Improving a minibinder against a Shewanella helix-turn-helix protein

The target is a helix-turn-helix domain-containing protein from Shewanella, possibly just one domain of it.

Target sequence: MSNITFPIALWEGFEAVHTEQNQQTLIIHLKPIDNGHCACGKPAKAVHDTSLRSVSERTILAFQVQLRLPVRRILCPDCGIVREHISWLKPYARQTTLLIEHVEALLKLLPIKHISQLLGLHWHTIKTIDKRRLAREVTEPDWSRVKRLVMDEFALFK

Starting binder sequence: SILEELEEYLEEEAKYQMKILEVILKLTGGDEEEVRKVYKELREEMRHKFKMLREYAEEEEES

A model of the two together, with the target as the first chain:
């Protein structure tokens, strides 16, 4: 029997404690290894509350992967009661950062259909990730070009 | 090129799959024969995915 050592790089701050399988879905249960950290970098003094969440992770072979983990609010010495910072999961996200980043990289190379076949993800999931990427890129337009167009248009009507 | 980027993707995917598989097998108490069998299945799946992506990339470059 070997001592189980988890690669911290996958789910920093958490350890996998057991798995279960439901058809073609693996559910990996995670447990925090400490009280967590604030986004400011300070370790938490205490855990204020905990709720259980499920999030999607990258597939393993032909299995879809769901992580089951506690999402916590913590007491930061500097910031008070805040959501725990999790480096691999954005607040309120339903997919891990690793899954999102890999899909986004593949979208530069492949159509959604091929990514769906390659990863075993539903095309709607990939389309949603693509829409969020595009919306993120549009949220910060080049204001110097927009301002010039608006000024020219107003001069024409004035 | 597309082929070089796809080959890099396959290498990163194989590393990721091996790390996750190691976690799962340790949690289930899998012995070395089960680990070896699952590794063999992973390699076959990655070979299949690579063949599919290579055929796609070759069609795109030739069109």
């Amino acid at each position: 029997m070997s001592n189980i050592t988890f690669p911290i790089a996958l789910w920093e701050g958490f350890e996998a404690v057991h798995t279960e399988q439901n058809q073609q879905t693996l559910i990996i249960h995670l447990k925090p290894i400490d009280n967590g950290h604030c986004a400011c970098g300070k370790p938490a003094k205490a855990v204020h509350d905990t709720s259980l969440r499920s999030v999607s992770e990258r597939t393993i072979l032909a299995f879809q992967v769901q992580l089951r983990l506690p999402v916590r609010r913590i007491l930061c010495p500097d910031c008070g009661i805040v959501r725990e910072h999790i480096s691999w999961l954005k607040p309120y996200a339903r997919q891990t950062t690793l899954l999102i980043e890999h899909v986004e990289a593949l979208l530069k190379l492949l159509p959604i259909k091929h990514i769906s076949q390659l990863l075993g993800l539903h095309w709607h999931t990939i389309k949603t990730i693509d829409k969020r990427r595009l919306a993120r890129e549009v949220t910060e337009p080049d204001w110097s070009r927009v301002k010039r167009l608006v000024m020219d248009e107003f001069a024409l009507f004035k | 090129s597309i082929l070089e980027e796809l080959e890099e993707y396959l290498e990163e995917e194989a590393k990721y799959q091996m790390k996750i598989l190691e976690v799962i097998l340790k949690l289930t108490g899998g012995d070395e024969e089960e680990v070896r069998k699952v590794y063999k299945e992973l390699r076959e799946e990655m070979r299949h995915k690579f063949k599919m992506l290579r055929e796609y990339a070759e069609e795109e470059e030739e069109s």

All structures and binding effects here are predicted rather than measured, and they may be mistaken.

Binder Tyr56 sits in helix 2, and its contacts are unknown because the starting design cannot be placed reliably on the target. Does Tyr56Trp make the binder–target association less stable?

Result: No, association is predicted to become more stable. Trp56 rests against target Leu110, His114, Gln117 and Leu118, where its broad indole ring probably covers more surface than tyrosine can. This variant becomes the reference, the best design so far, on which further substitutions are made and judged.

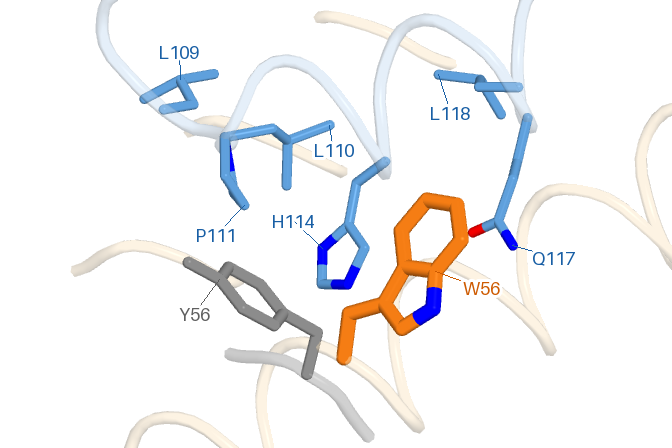
Tyr56Trp beside target Leu110, His114, Gln117 and Leu118, with the old side chain gray, the new one orange and target residues blue. Each close-up shows one of several predicted models, with close polar atoms joined by dashes; only those that persist from model to model count as bonds in the text.

In binder helix 1, Tyr16 touches target Arg58 and Leu98 and hydrogen-bonds to the Arg58 backbone. Its neighbor Gln17 touches target Ile60 and hydrogen-bonds to the backbone of Thr59 and Leu61. Would Tyr16Glu + Gln17Ala hurt how this binder sticks to the target?

Result: Yes, it is predicted to hurt, and no reliable bound arrangement emerges. Losing these contacts with the target loop is a plausible cause, though the two substitutions cannot be judged separately.

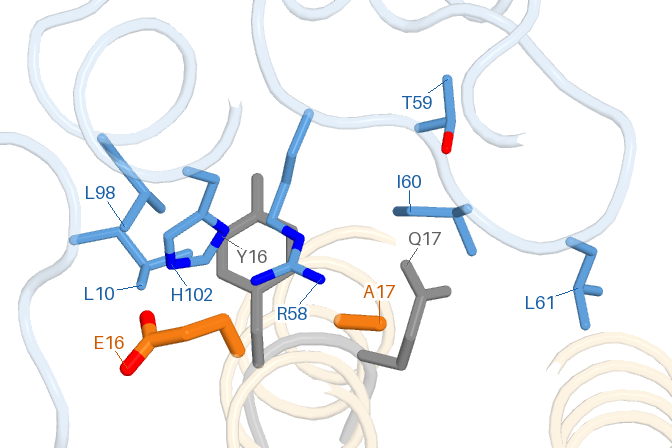
Tyr16Glu + Gln17Ala near target Arg58, Thr59, Ile60, Leu61 and Leu98.

Binder Glu12, in helix 1, forms a salt bridge with target Arg58, while Trp56 covers the patch around target His114. In which direction does Glu12Tyr + Trp56Ser push binding?

Result: Sharply downward in the prediction, leaving the binder's placement uncertain. The pair removes both a charge pairing and a large ring, and either loss could contribute.

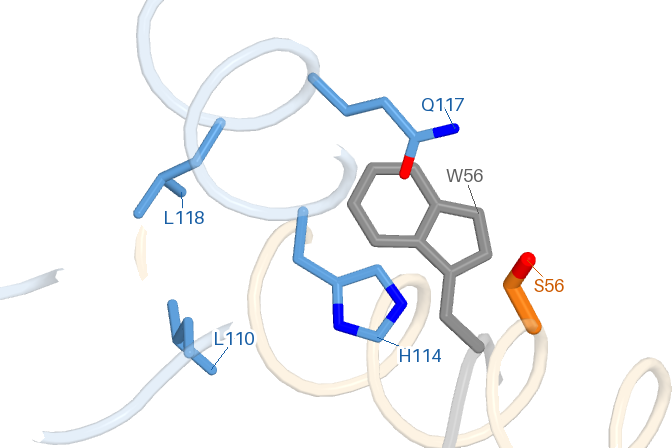
Trp56Ser with target Leu110, His114, Gln117 and Leu118.

The reference still has Gln17, lying against target Ile60 and bonding to the backbone on either side. Can you tell whether Gln17Leu damages the interface?

Result: No, predicted binding likely holds. Leu17 only grazes target Ile60, binder Leu21 and Ile24 leave that residue, and binder Glu12 loses its salt bridge. A new contact between binder Lys49 and target Leu61 may partly compensate. Gln17 is kept, although its hydrogen bonds appear dispensable here.

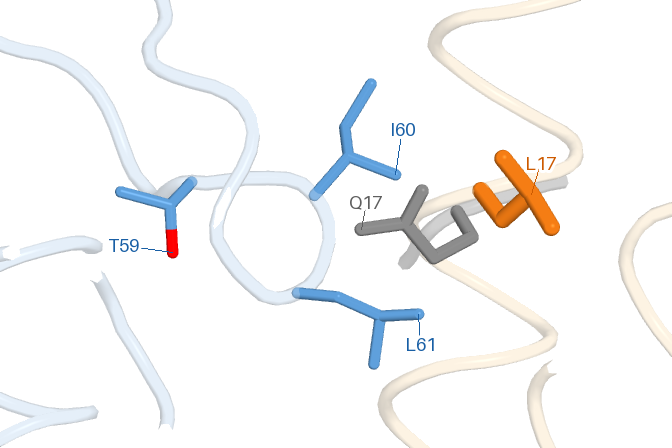
Gln17Leu beside target Thr59, Ile60 and Leu61.

Binder Trp56 spans target Leu110, His114, Gln117 and Leu118. Does the variant with Trp56Ser alone hold on to the target more tightly?

Result: Seemingly not; its predicted grip loosens, and it has no dependable placement. Serine is probably too small and polar to cover this patch. The decline is milder than with Glu12Tyr + Trp56Ser, suggesting that Glu12Tyr adds harm in that pair.

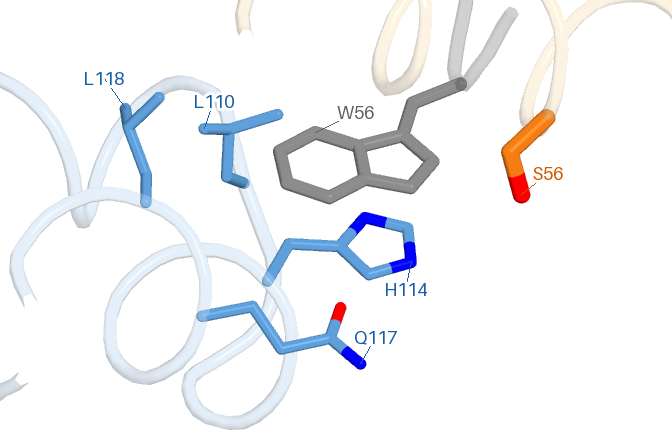
Trp56Ser laid onto the reference's pose, with target Leu110, His114, Gln117 and Leu118.

Binder Lys19, in helix 1, touches target Phe6 and Leu10 and hydrogen-bonds to the backbone of Ile8. Would you expect Lys19Phe to help this binder engage the target?

Result: No, modelled engagement seems unaffected. Phe19 lies against target Ile8 and Leu10, but the lysine's hydrogen bond is gone. Binder Tyr16 also loses its bond to target Arg58, and binder Ile24 leaves target Ile60. The ring's nonpolar packing may offset these losses. Lys19 stays.

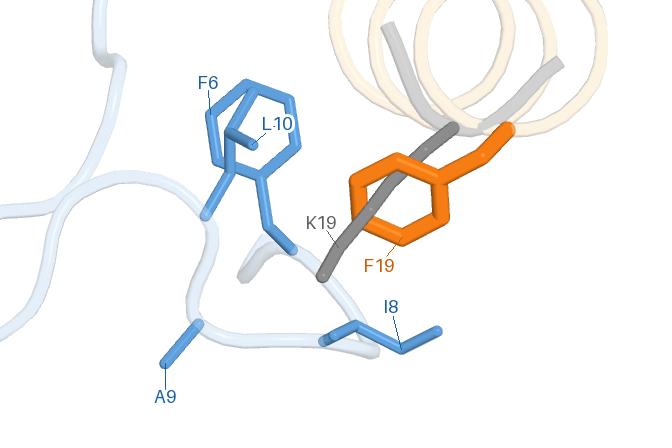
Lys19Phe near target Phe6, Ile8, Ala9 and Leu10.

Binder Met18, in helix 1, has no lasting contact with the target. Does Met18Ile make the association less stable?

Result: No, computed stability is about the same. Ile18 finds no steady partner either, which probably explains why this nonpolar exchange matters little. It is not carried forward.

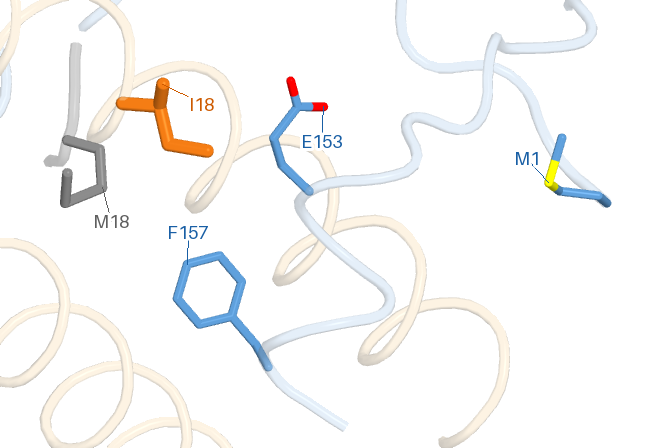
Met18Ile with target Met1, Glu153 and Phe157.

Binder Trp56 meets target Leu110, His114, Gln117 and Leu118. Would Trp56Thr, with its branched side chain, hurt how the binder sticks?

Result: Yes, it is predicted to hurt greatly, and the binder can no longer be placed with confidence. Like serine, threonine presumably lacks the reach and flat surface of the indole.

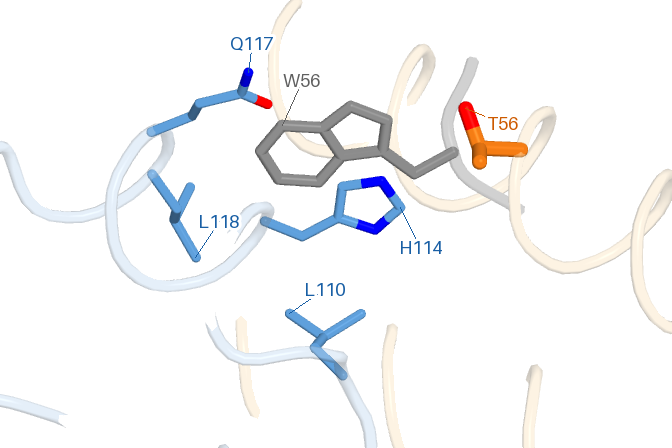
Trp56Thr beside target Leu110, His114, Gln117 and Leu118.

Binder Glu12 pairs with the positive charge of target Arg58. In which direction does Glu12Asp push binding?

Result: Nowhere; predicted binding stays about where it is. Asp12 keeps the salt bridge, and binder Leu53 gains contact with target Leu110. The flexible arginine can apparently accommodate a shorter acid. The reference is unchanged.

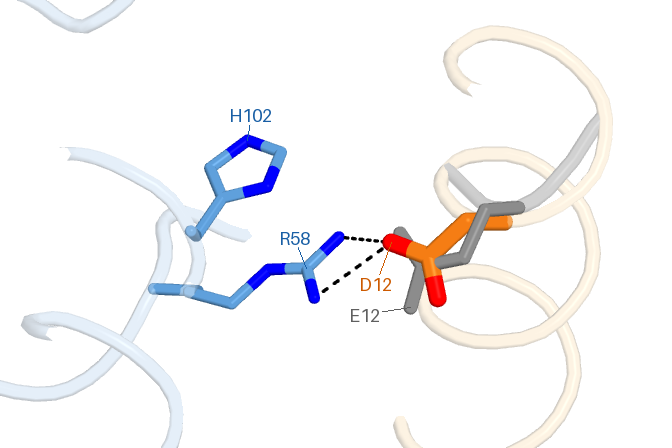
Glu12Asp near target Arg58 and His102.

In binder helix 1, Tyr9 lies against target His102, Leu106 and Leu118, while Tyr16 touches target Arg58 and Leu98 and bonds to the Arg58 backbone. Can you tell whether Tyr9Leu + Tyr16Arg damages the interface?

Result: No, it is predicted to benefit binding greatly, and this variant becomes the reference. Leu9 settles against target Ala105 and Leu106. Arg16 still touches target Arg58 and Leu98, and now forms a salt bridge with Glu57 and a hydrogen bond to the Leu10 backbone.

Elsewhere, the binder's own Leu10 meets target Leu118, and binder Glu13 meets target Arg58 and His102. The binder gives up the Glu12 salt bridge, the Gln17 bond to target Leu61 and the Ile24 contact with target Ile60. Leucine plausibly suits the nonpolar helix face, and arginine's new bonds may outweigh repulsion from nearby target Arg58, but neither substitution can be credited alone.

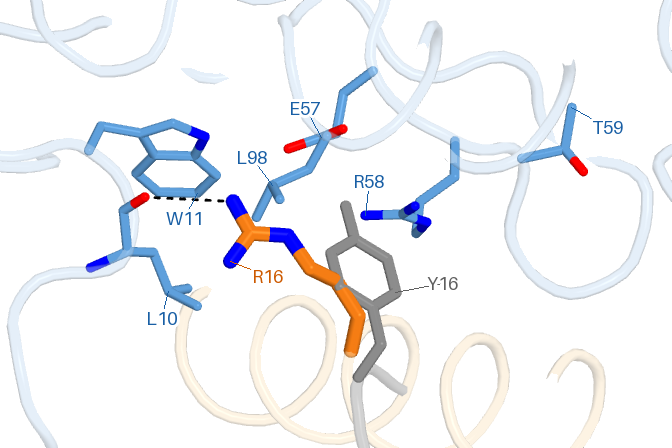
Tyr16Arg among target Leu10, Trp11, Glu57, Arg58, Thr59 and Leu98.

In binder helix 2, Lys49 touches target Leu118 and hydrogen-bonds to its backbone, while Trp56 covers target Leu110, His114, Gln117 and Leu118. Does the Lys49Ile + Trp56Ile variant hold on more tightly?

Result: Seemingly not; its modelled grip loosens greatly. Ile49 touches target Leu118 without the hydrogen bond, and Ile56 reaches only His114. Binder Arg16 loses its bond to target Leu10, and binder Ile20 and Ile24 leave target Arg58 and Thr19, respectively. Nonpolar character alone may be insufficient at position 56, although Lys49Ile could share the blame.

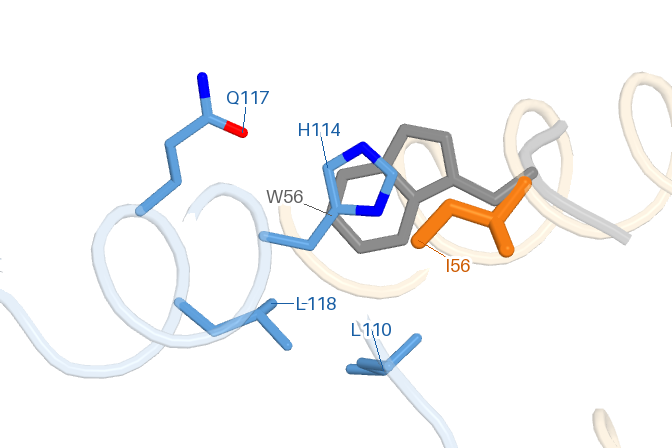
Trp56Ile with target Leu110, His114, Gln117 and Leu118.

Binder Lys51, in helix 2, makes no consistent target contact. Would you expect Lys51Glu to help the binder engage?

Result: No, predicted engagement seems unaffected. Glu51 also has no steady partner, so the reversed charge is probably too far from the target to matter. Lys51 stays.

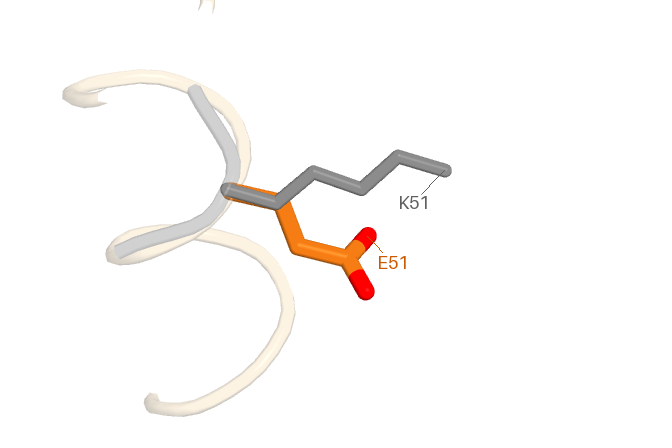
Lys51Glu, with no target residue close enough to draw.

Binder Ile2, at the start of helix 1, just brushes target Leu109, and binder Lys49 both touches and bonds to target Leu118. Does Ile2Thr + Lys49Arg make the association less stable?

Result: Yes, association is predicted to become less stable. Yet Thr2 rests against target Leu109, Arg49 keeps both interactions with Leu118, and binder Val23 gains contact with target Phe6. These contacts do not explain the decline.

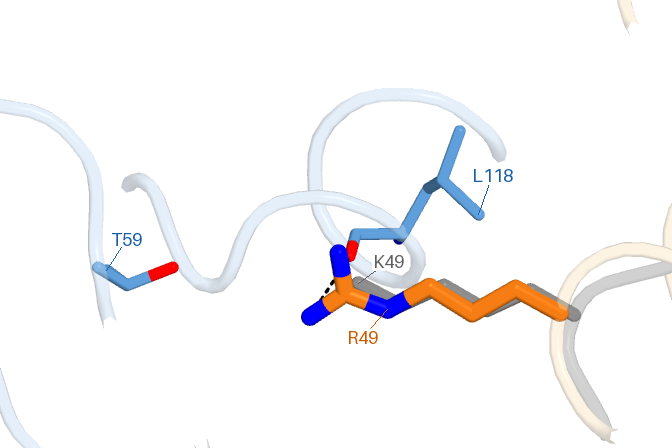
Lys49Arg near target Thr59 and Leu118.

Binder Glu13, in helix 1, lies against target Arg58 and His102 and forms a salt bridge with the arginine. Would Glu13Thr hurt how the binder sticks?

Result: Yes, it is predicted to hurt. Thr13 still touches target His102 and hydrogen-bonds to Arg58, but the salt bridge is gone, and binder Ile20 also leaves Arg58. A short, neutral side chain seems a poorer partner for this arginine than a longer acid.

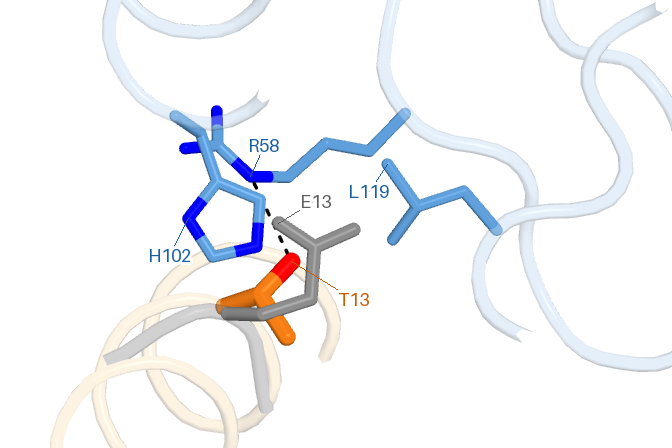
Glu13Thr with target Arg58, His102 and Leu119.

Binder Leu6, in helix 1, nestles against target Leu109 and Leu110, whereas binder Glu32, in helix 2, has no steady target partner. In which direction does Leu6Phe + Glu32Asn push binding?

Result: Steeply downward, as computed. Phe6 retains only target Leu109. Binder Asn32 and Glu34 hydrogen-bond to target Gln21, and binder Glu34 and Ile24 reach target Phe63 and Leu26, respectively. Meanwhile binder Gln17 loses its bond to target Thr59, and binder Glu41 and Leu42 leave target Leu61. The binder appears to shift into a less favorable position, which either substitution might cause.

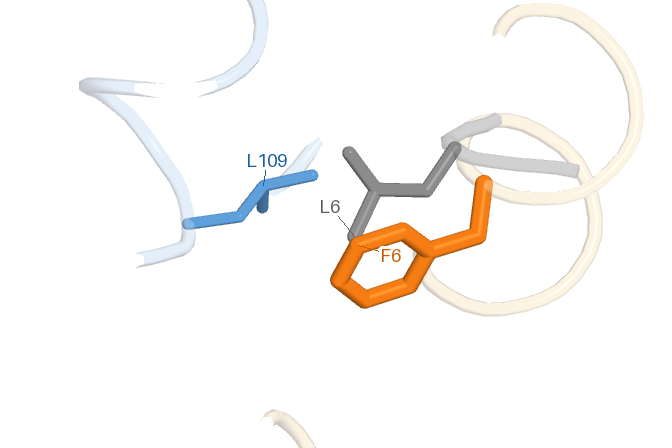
Leu6Phe beside target Leu109, with the old binder laid onto the new pose.

Binder Glu5, in helix 1, makes only glancing contact with target Leu109. Can you tell whether Glu5Arg damages the interface?

Result: No, binding is expected to hold. Arg5 lies more fully against target Leu109, while binder Ile24 loses contact with target Thr19. This position seems to tolerate either charge, and Glu5 is kept.

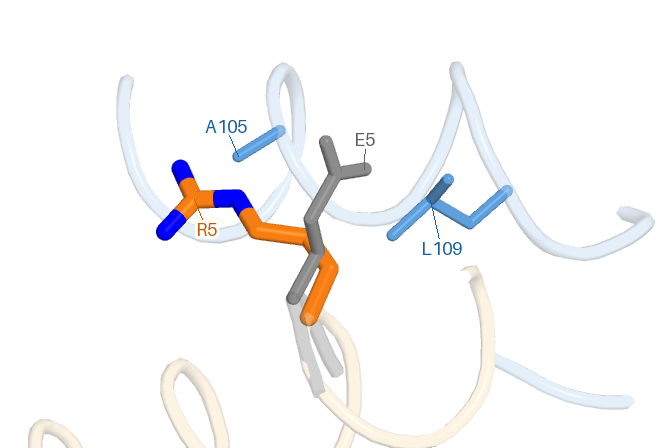
Glu5Arg near target Ala105 and Leu109.

Binder Leu42, in helix 2, rests against target Leu61. Does the Leu42His variant hold on to the target more tightly?

Result: Seemingly yes; predicted binding improves, and this variant becomes the reference. His42 only skims target Leu61, and binder Ile20 loses contact with target Arg58, so the contacts leave the gain unexplained.

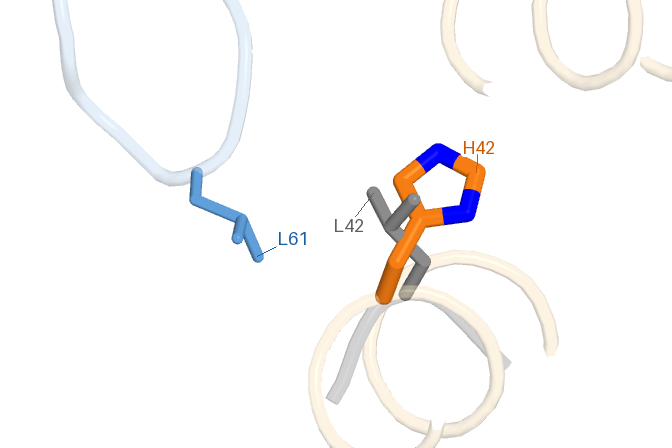
Leu42His beside target Leu61.

The best design overall carries Tyr9Leu + Tyr16Arg + Leu42His + Tyr56Trp. It has a confidently modelled interface and is predicted to bind far better than the starting design.

Final binder sequence: SILEELEELLEEEAKRQMKILEVILKLTGGDEEEVRKVYKEHREEMRHKFKMLREWAEEEEES

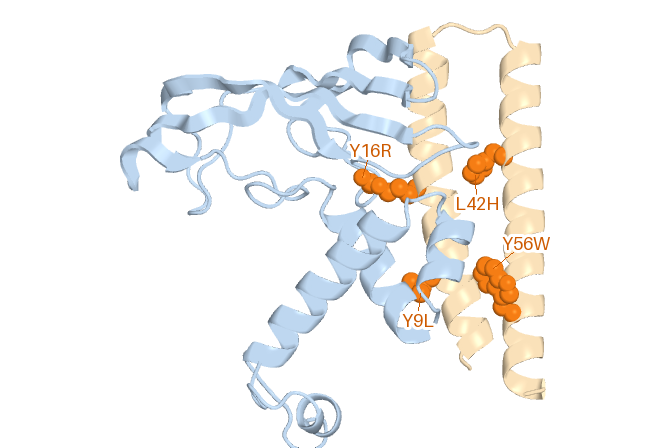
The final complex, with the target pale blue, the binder pale orange and side chains that differ from the start as orange spheres.

The predictions favor a large aromatic side chain at binder position 56, where tryptophan covers target Leu110, His114, Gln117 and Leu118. Binder Lys49 and Leu53 join it at target Leu118. They also favor designs with leucines at binder positions 6 and 9, facing target Ala105, Leu106, Leu109 and Leu110.

At the target's charged loop, the favored arrangement pairs binder Glu13 with target Arg58 and binder Arg16 with target Glu57, although Arg16 is only tested together with Leu9. Nonpolar binder residues extend the interface: Ile20 meets target Leu10, Trp11 and Ile60, while Ile24 and Leu27 lie along the target's strands. Histidine is preferred to leucine at binder position 42, for unclear reasons.

The predictions argue against small polar residues at binder position 56 and against trading the acid at 13 for threonine. Glu16, Ile56 and Phe6 in the binder are also suspect, though each appears only in a double substitution. The single substitutions tried at binder positions 5, 12, 17, 18, 19 and 51 change little, and new contacts alone do not guarantee better predicted binding.